# Mutations in an antibody Fv designed against dynein light chain roadblock

Target, dynein light chain roadblock: QAEVEETLKRLQSQKGVQGIIVVNTEGIPIKSTMDNSTTTQYANLMHNFILKARSTVREIDPQNDLTFLRIRSKKNEIMVAPDKDYFLIVIQNPTE

Starting Fv, with heavy (HC) and light (LC) chains each numbered sequentially: VH: EVQLVESGGVLVKPGGSLKLSCAASGFTDTIYFMSWVRQTPEKRLEWVATIDAIEDSIYYTDDVKGRFTVSRDNARNNLFLQMSHLRSEDTGIYYCSRDLIIETHVFWGRGTTLTVSS VL: DIQMTQSPTSLSVSVGETVTITCRISENTDHFIAWYQQKEGKSPQLLVYAAKNLADGVPSRFSGSGSGTQYSLKINSLQSEDFGNYYCQHDDPSSTTFGGGTKVEIK

Computed backbone of the complex, before any changes:
């Protein structure tokens, strides 16, 4: 919860947030600023991606753990920040 | 201490207009929904409108589209519901609520009573 | 568009009994179902969100379940403070619907 709140504080100083989704440790969305179908799509896809990213980081170094994932595309940036009980998914405008 | 206080509910004749207010104080959250929900005399809960705090998108239930308008003051301390063409079925207790998305808390005011009757 | 049928409309029960309230949704929907408790003269209070998650501070005797078109709120070993009205809600920022309510009263 504290890392999620810290991330949200940083987002307050940034423009261009398109959506925010809170996802539990099982990958199930529990809160969202976006409509339900979009929320479910992002949560499902990012959960699978996070699991793969986390295993990759740990396979490279078993003493390491993923703390932050950022995916930048032409139209947006998807940021995932894990907390002890939740994942935060933020969809925002690309930073340029 | 956080608080939501609705005001402005009165007796209005059908066809009339009225503006309700919801004053928010003590909140420090920046990511939330604010909603208007009304409770009929039969105790049914009916969603009226929602505004998100991030993009200021406003959503209305179909029944009130074209008749009700949500707005906020510049400081975002007050949420308003401007109502026109009021009908008897608009009668009820109007609550405002604030959903603190991250904290999984929803705060509700105590409501303000609107009666639409000849 | 979304219609929610909540049953039963009322329950008369004793302290210590287990209560189950159900909510049926007219369309195959997502799991964003919430449950609210409203005591006489008070505003609603959130109990459960996203079908199964207890809101902060809610006793563990409350639990939510369900998927698809059917959802339930269960109160194990009902306490005297649990009497009141209960509402299910399909929670979508662009379109929210409440069930008709269930009155839980002392037998």
């Amino acid at each position: 919860q504290a890392e999620v709140e810290e991330t949200l504080k940083r987002l307050q100083s940034q423009k261009g947030v398109q959506g925010i989704i809170v996802v539990n440790t099982e990958g199930i969305p529990i809160k969202s600023t976006m409509d339900n179908s979009t929320t479910t799509q992002y949560a499902n896809l990012m959960h699978n991606f996070i699991l793969k990213a986390r295993s990759t980081v740990r396979e490279i170094d078993p003493q390491n753990d993923l703390t932050f994932l950022r995916i930048r595309s032409k139209k947006n940036e998807i940021m995932v920040a894990p907390d002890k009980d939740y994942f935060l998914i933020v969809i925002q405008n690309p930073t340029e | 201490e956080v608080q939501l206080v609705e005001s402005g509910g009165v007796l209005v004749k059908p066809g009339g207009s009225l503006k309700l207010s919801c004053a928010a104080s003590g909140f420090t959250d920046t990511i939330y929904f604010m909603s208007w929900v009304r409770q009929t005399p039969e105790k049914r809960l009916e969603w009226v409108a929602t505004i998100d705090a991030i993009e200021d998108s406003i959503y209305y239930t179909d029944d009130v589209k074209g008749r009700f308008t949500v707005s906020r003051d510049n400081a975002r301390n007050n949420l308003f519901l401007q109502m026109s063409h009021l009908r008897s079925e608009d009668t009820g207790i109007y609550y405002c609520s604030r959903d603190l998305i991250i904290e999984t808390h929803v705060f509700w005011g105590r409501g303000t009573t609107l009666t639409v009757s000849s | 568009d979304i219609q929610m049928t909540q049953s039963p409309t009322s329950l008369s029960v004793s302290v210590g009994e287990t209560v189950t309230i159900t909510c049926r949704i007219s369309e195959n929907t997502d799991h964003f179902i919430a449950w609210y408790q409203q005591k006489e003269g008070k505003s609603p209070q959130l109990l459960v969100y996203a079908a199964k998650n207890l809101a902060d501070g809610v006793p563990s005797r409350f639990s939510g379940s369900g998927s698809g078109t059917q959802y339930s709120l269960k109160i194990n070993s009902l306490q005297s403070e649990d009497f009141g009205n209960y509402y299910c809600q399909h929670d979508d920022p662009s379109s929210t619907t409440f069930g008709g309510g269930t009155k839980v009263e002392i037998k």

All structures and binding effects described here were computed, and none was measured experimentally.

## Round 1: HC I31→L

Relative to the starting design, HC I31→L made the Fv a poorer predicted binder. In CDR-H1, I31 had rested against target I20. Leucine is similarly hydrophobic but branches farther from the backbone, which may have spoiled the fit; the variant could not be placed reliably.

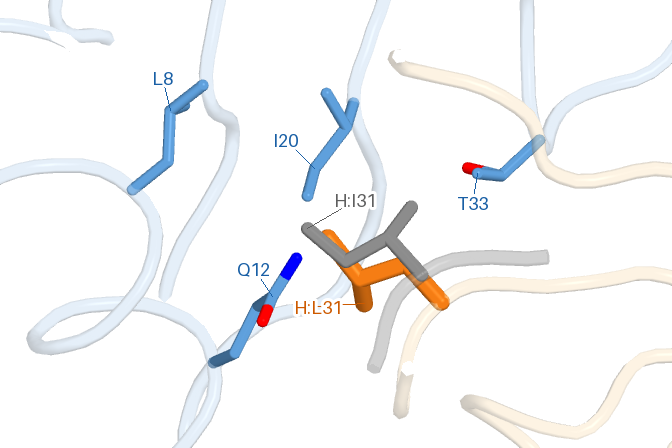
HC I31→L near target L8, Q12, I20 and T33, with the old side chain gray, the new one orange and target residues blue. Each close-up shows one of several predicted models, with close polar atoms joined by dashes; the text goes by what most predictions agree on, which may be fewer bonds.

## Round 2: HC I31→Y

Once HC I31→Y was made, the predicted interaction remained about as strong as in the running best. Tyrosine kept the contact with target I20, reached L8 and hydrogen-bonded to the Q12 backbone. Meanwhile, LC D92 lost its hydrogen bond to target N36, possibly offsetting these gains. Isoleucine was retained.

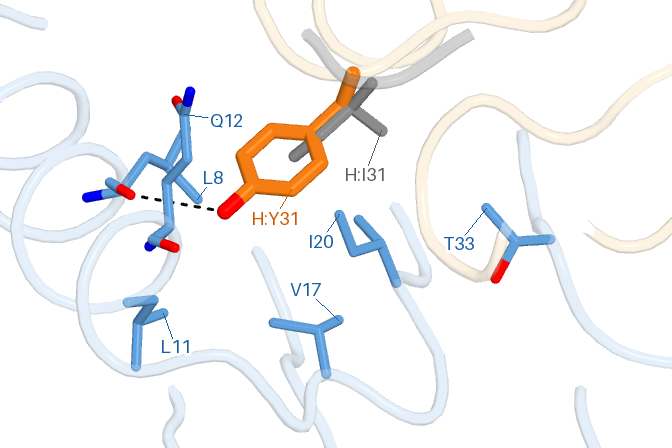
HC I31→Y near target L8, Q12 and I20.

## Round 3: HC I31→V

The HC I31→V substitution enhanced predicted affinity and became the running best. Valine touched target I20 just as isoleucine had, so the contacts did not explain the gain. Unlike leucine, it keeps isoleucine's β-branch, and may have fitted this hydrophobic spot with less crowding.

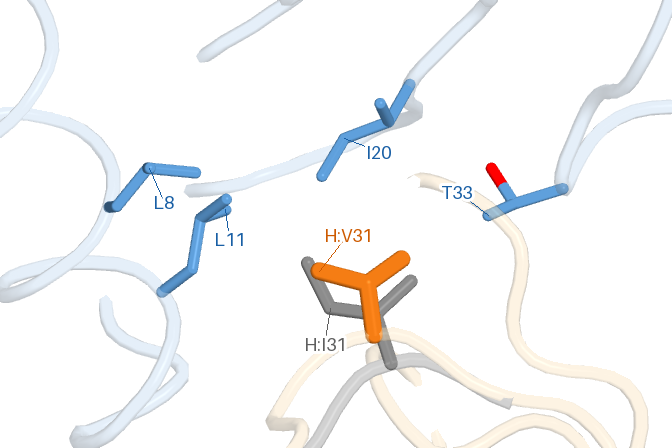
HC I31→V near target L8, L11 and I20.

## Round 4: HC T104→G

Relative to the running best, HC T104→G made the Fv a much poorer predicted binder. T104, in CDR-H3, had lain against target K31, and no dependable pose emerged without it. Glycine removes that packing surface and may also have loosened the loop.

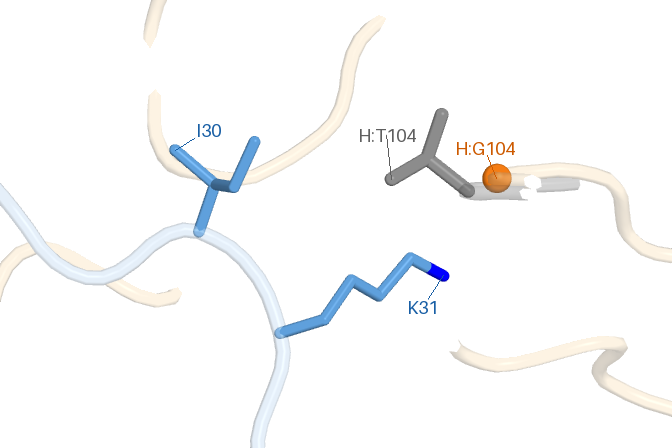
HC T104→G near target I30 and K31.

## Round 5: LC A50→F

Once LC A50→F was made, the modelled interaction was severely undermined. The methyl group of A50, in CDR-L2, had sat against target I30. The variant's placement was uncertain, but a phenyl ring was probably too large for this close approach.

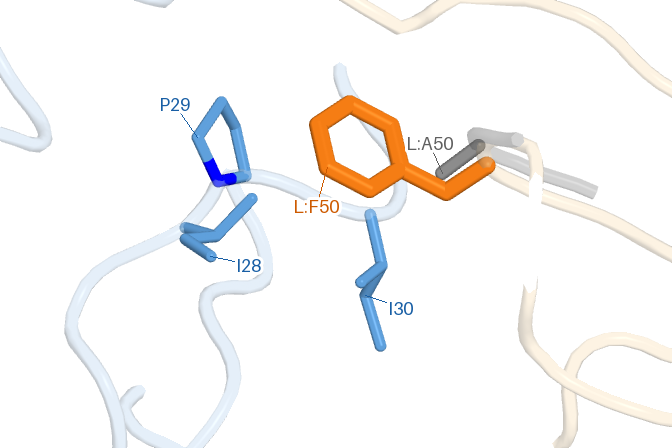
LC A50→F near target I28, P29 and I30.

## Round 6: LC A50→Y

The LC A50→Y substitution sharply reduced predicted affinity. Tyrosine likewise left the binding mode unresolved, and the two aromatic results suggested that the space beside target I30 suited a small side chain.

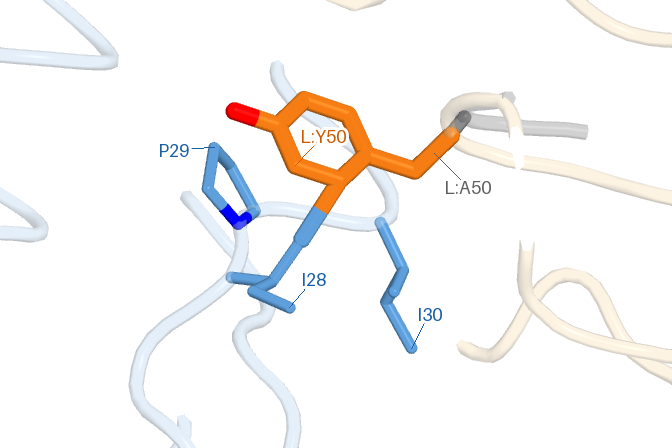
LC A50→Y near target I28, P29 and I30.

## Round 7: LC D92→W

Relative to the running best, LC D92→W yielded a far weaker predicted binder. D92, in CDR-L3, had touched target N36 and hydrogen-bonded to it. No trustworthy complex was obtained, but a bulky indole would be a poor substitute for a compact carboxylate beside that amide.

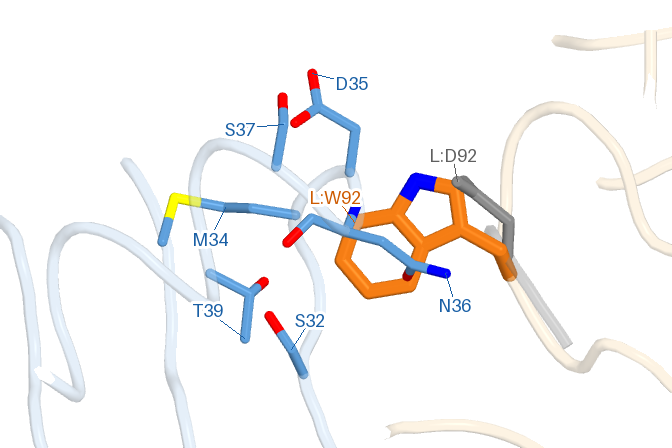
LC D92→W, laid onto the earlier design's pose, near target M34, D35 and N36.

## Round 8: LC D91→N

Once LC D91→N was made, the predicted interaction was greatly weakened, with no well-defined pose. D91, also in CDR-L3, had hydrogen-bonded to target N36 through its own backbone, which asparagine preserves. That contact therefore did not explain the result. The lost charge may have supported the loop or complemented nearby target K31.

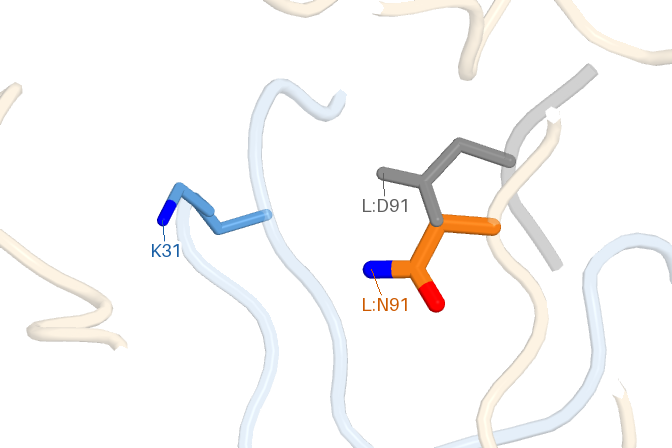
LC D91→N near target K31.

## Round 9: LC D92→G

The LC D92→G substitution strongly reduced computed affinity and left the docking uncertain. Glycine removed the side chain that had met target N36. Since both a large and a minimal replacement fared badly, aspartate's polar contact probably mattered more than size alone.

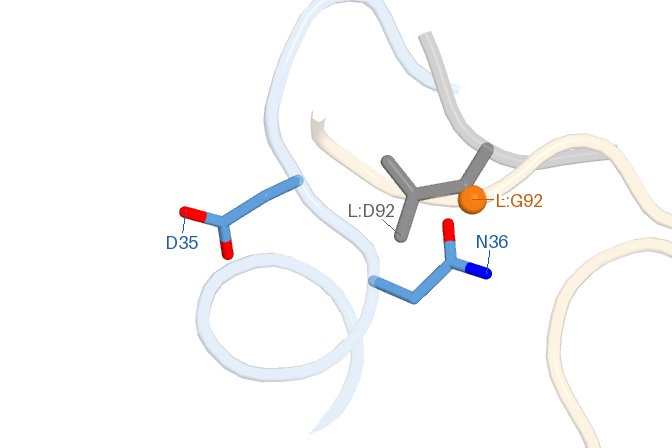
LC D92→G, laid onto the earlier design's pose, near target D35 and N36.

## Round 10: LC F32→R

Relative to the running best, LC F32→R made the Fv a much poorer predicted binder. The F32 ring in CDR-L1 had nestled against target P29, I30 and N36. Arginine gave no reliable pose, and its flexible, charged side chain presumably suited this partly nonpolar surface badly.

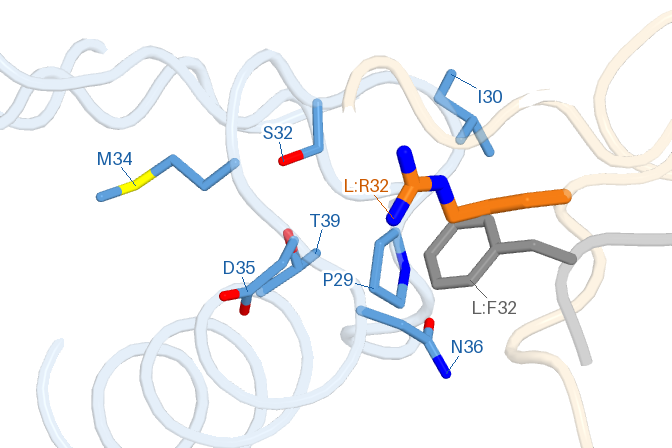
LC F32→R near target P29, I30 and N36.

## Round 11: LC D91→P

Once LC D91→P was made, the modelled interaction was heavily undermined and its geometry became uncertain. Proline restricts the backbone, which here had bonded to target N36. Like asparagine, it also removes the negative charge, a possible common cause of both losses.

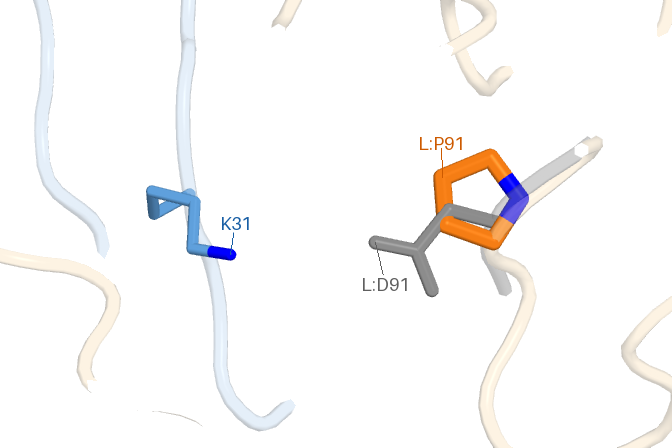
LC D91→P, laid onto the earlier design's pose, near target K31.

## Round 12: LC H31→Q

The LC H31→Q substitution greatly lowered predicted affinity. H31, in CDR-L1, had lain against target I28 and P29 while hydrogen-bonding to the P29 backbone. Glutamine, which could not be positioned with confidence, can donate such a bond but lacks the flat ring that probably aided packing.

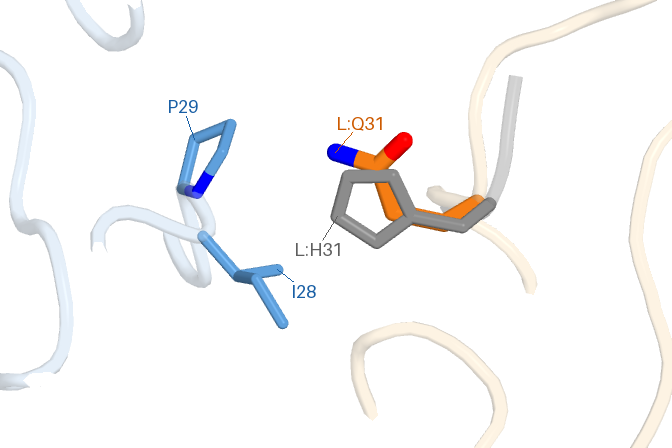
LC H31→Q near target I28 and P29.

## Round 13: LC D30→N

Relative to the running best, LC D30→N gave a poorer predicted binder. D30, in CDR-L1, had contacted target N36 and formed a hydrogen bond with it. The variant's contacts were unresolved, but a neutral amide would be expected to accept that bond less strongly than a carboxylate.

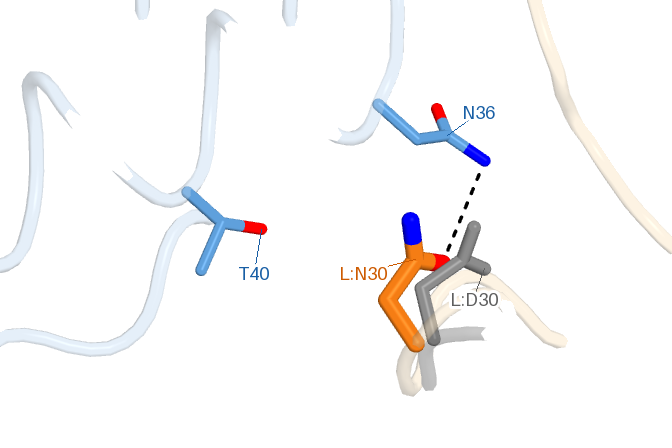
LC D30→N near target N36 and T40.

## Round 14: LC H31→V

Once LC H31→V was made, the predicted interaction was far weaker, and no convincing pose was found. Valine's side chain is hydrophobic but cannot hydrogen-bond to the target P29 backbone. Together with glutamine, it suggested that this site needed both histidine's ring shape and its polarity.

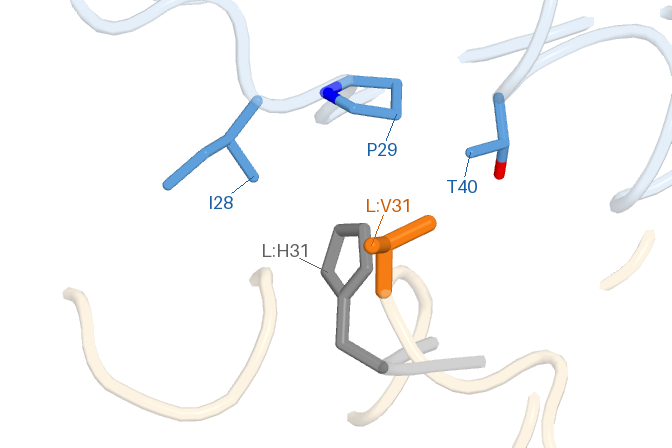
LC H31→V near target I28 and P29.

## Round 15: HC A53→N

The HC A53→N substitution enhanced predicted affinity and joined HC V31 in the running best. Neither residue at this CDR-H2 position made persistent contact with the target. Elsewhere, LC D92 gained a hydrogen bond to the target N36 backbone. The benefit may have been indirect, perhaps through a small shift in loop shape or docking.

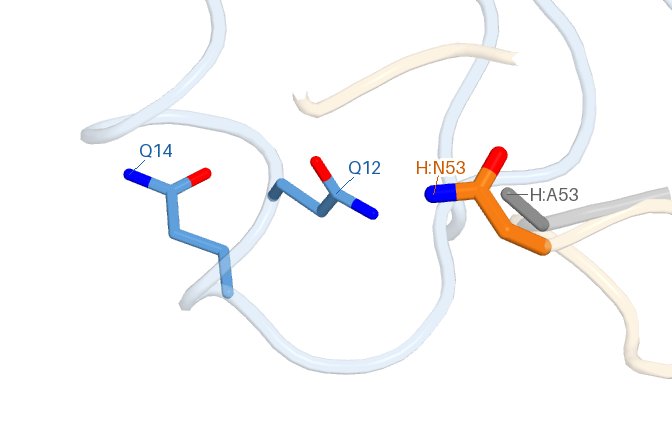
HC A53→N near target Q12 and Q14.

## Round 16: HC F33→L

Relative to the running best, HC F33→L made the Fv a far better predicted binder and was carried forward. Both side chains at this CDR-H1 position met target T33. LC D92 gained contact with target D35 and lost its earlier hydrogen bond to N36, although the bond to the N36 backbone remained. LC P93 lost contact with target D35. These mixed changes did not explain so large a gain, but the smaller leucine may have let the Fv seat more comfortably.

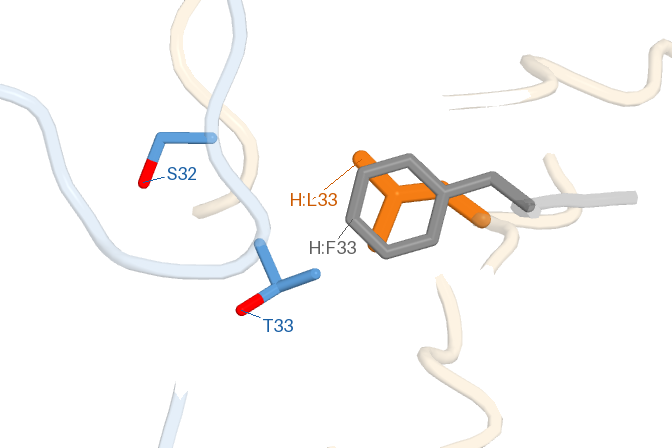
HC F33→L near target S32 and T33.

## Round 17: LC F32→N

Once LC F32→N was made, the modelled interaction was severely undermined, with no dependable pose. Asparagine is too short and polar to reproduce the ring's packing across target P29, I30 and N36. As with arginine, losing that broad hydrophobic face was the likely cause.

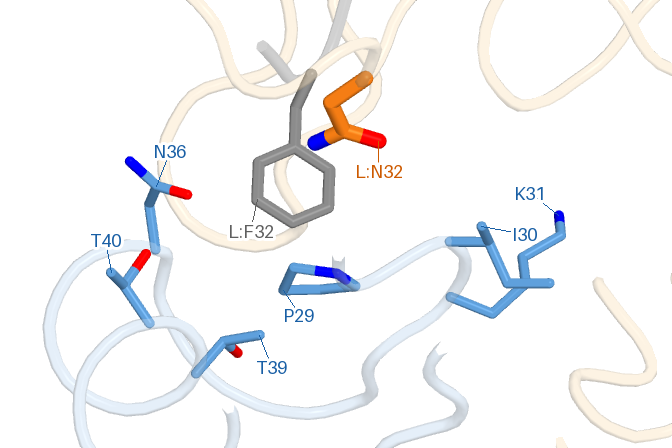
LC F32→N near target P29, I30 and N36.

## Final design: HC I31→V + A53→N + F33→L

The design from round 16 was the best overall. It was predicted to bind far better than the starting Fv, and its interface was modelled with moderate confidence.

Final sequence: VH: EVQLVESGGVLVKPGGSLKLSCAASGFTDTVYLMSWVRQTPEKRLEWVATIDNIEDSIYYTDDVKGRFTVSRDNARNNLFLQMSHLRSEDTGIYYCSRDLIIETHVFWGRGTTLTVSS VL: DIQMTQSPTSLSVSVGETVTITCRISENTDHFIAWYQQKEGKSPQLLVYAAKNLADGVPSRFSGSGSGTQYSLKINSLQSEDFGNYYCQHDDPSSTTFGGGTKVEIK

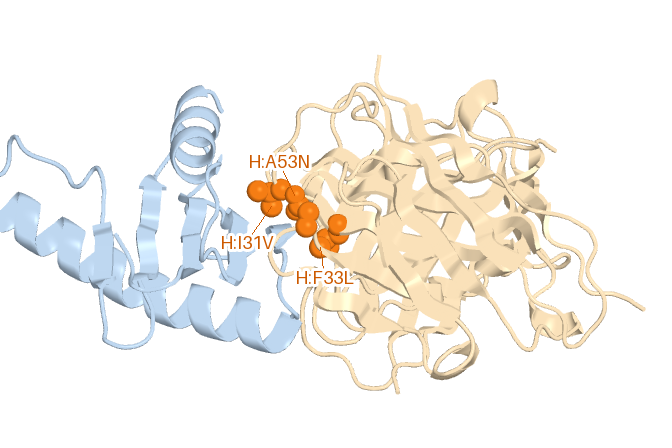
The final complex, with the target pale blue, the binder pale orange and side chains differing from the start as orange spheres.

## What the predictions favor against this target

The predictions favored keeping the LC contacts with target I28–I30 and N36. These called for a hydrogen-bonding ring at LC H31, a hydrophobic aromatic face at LC F32 and a small side chain at LC A50. Aspartate was preferred at LC positions 30, 91 and 92, all of which engaged target N36, with D91 doing so through its backbone.

On the HC, compact aliphatic residues were favored, with V31 against target I20 and L33 against T33. N53 helped without a steady contact, and threonine was preferred to glycine at position 104, against target K31. Other HC contacts went untested, including the D99 salt bridge to target K31, I54 and I101 against T33, and I102 against L8. So did a possible repulsion between HC E103 and target E5.

The changes to avoid were aromatic bulk at LC 50, polar replacements for LC F32, loss of LC H31 or any of the three LC aspartates, glycine at HC 104 and leucine at HC 31.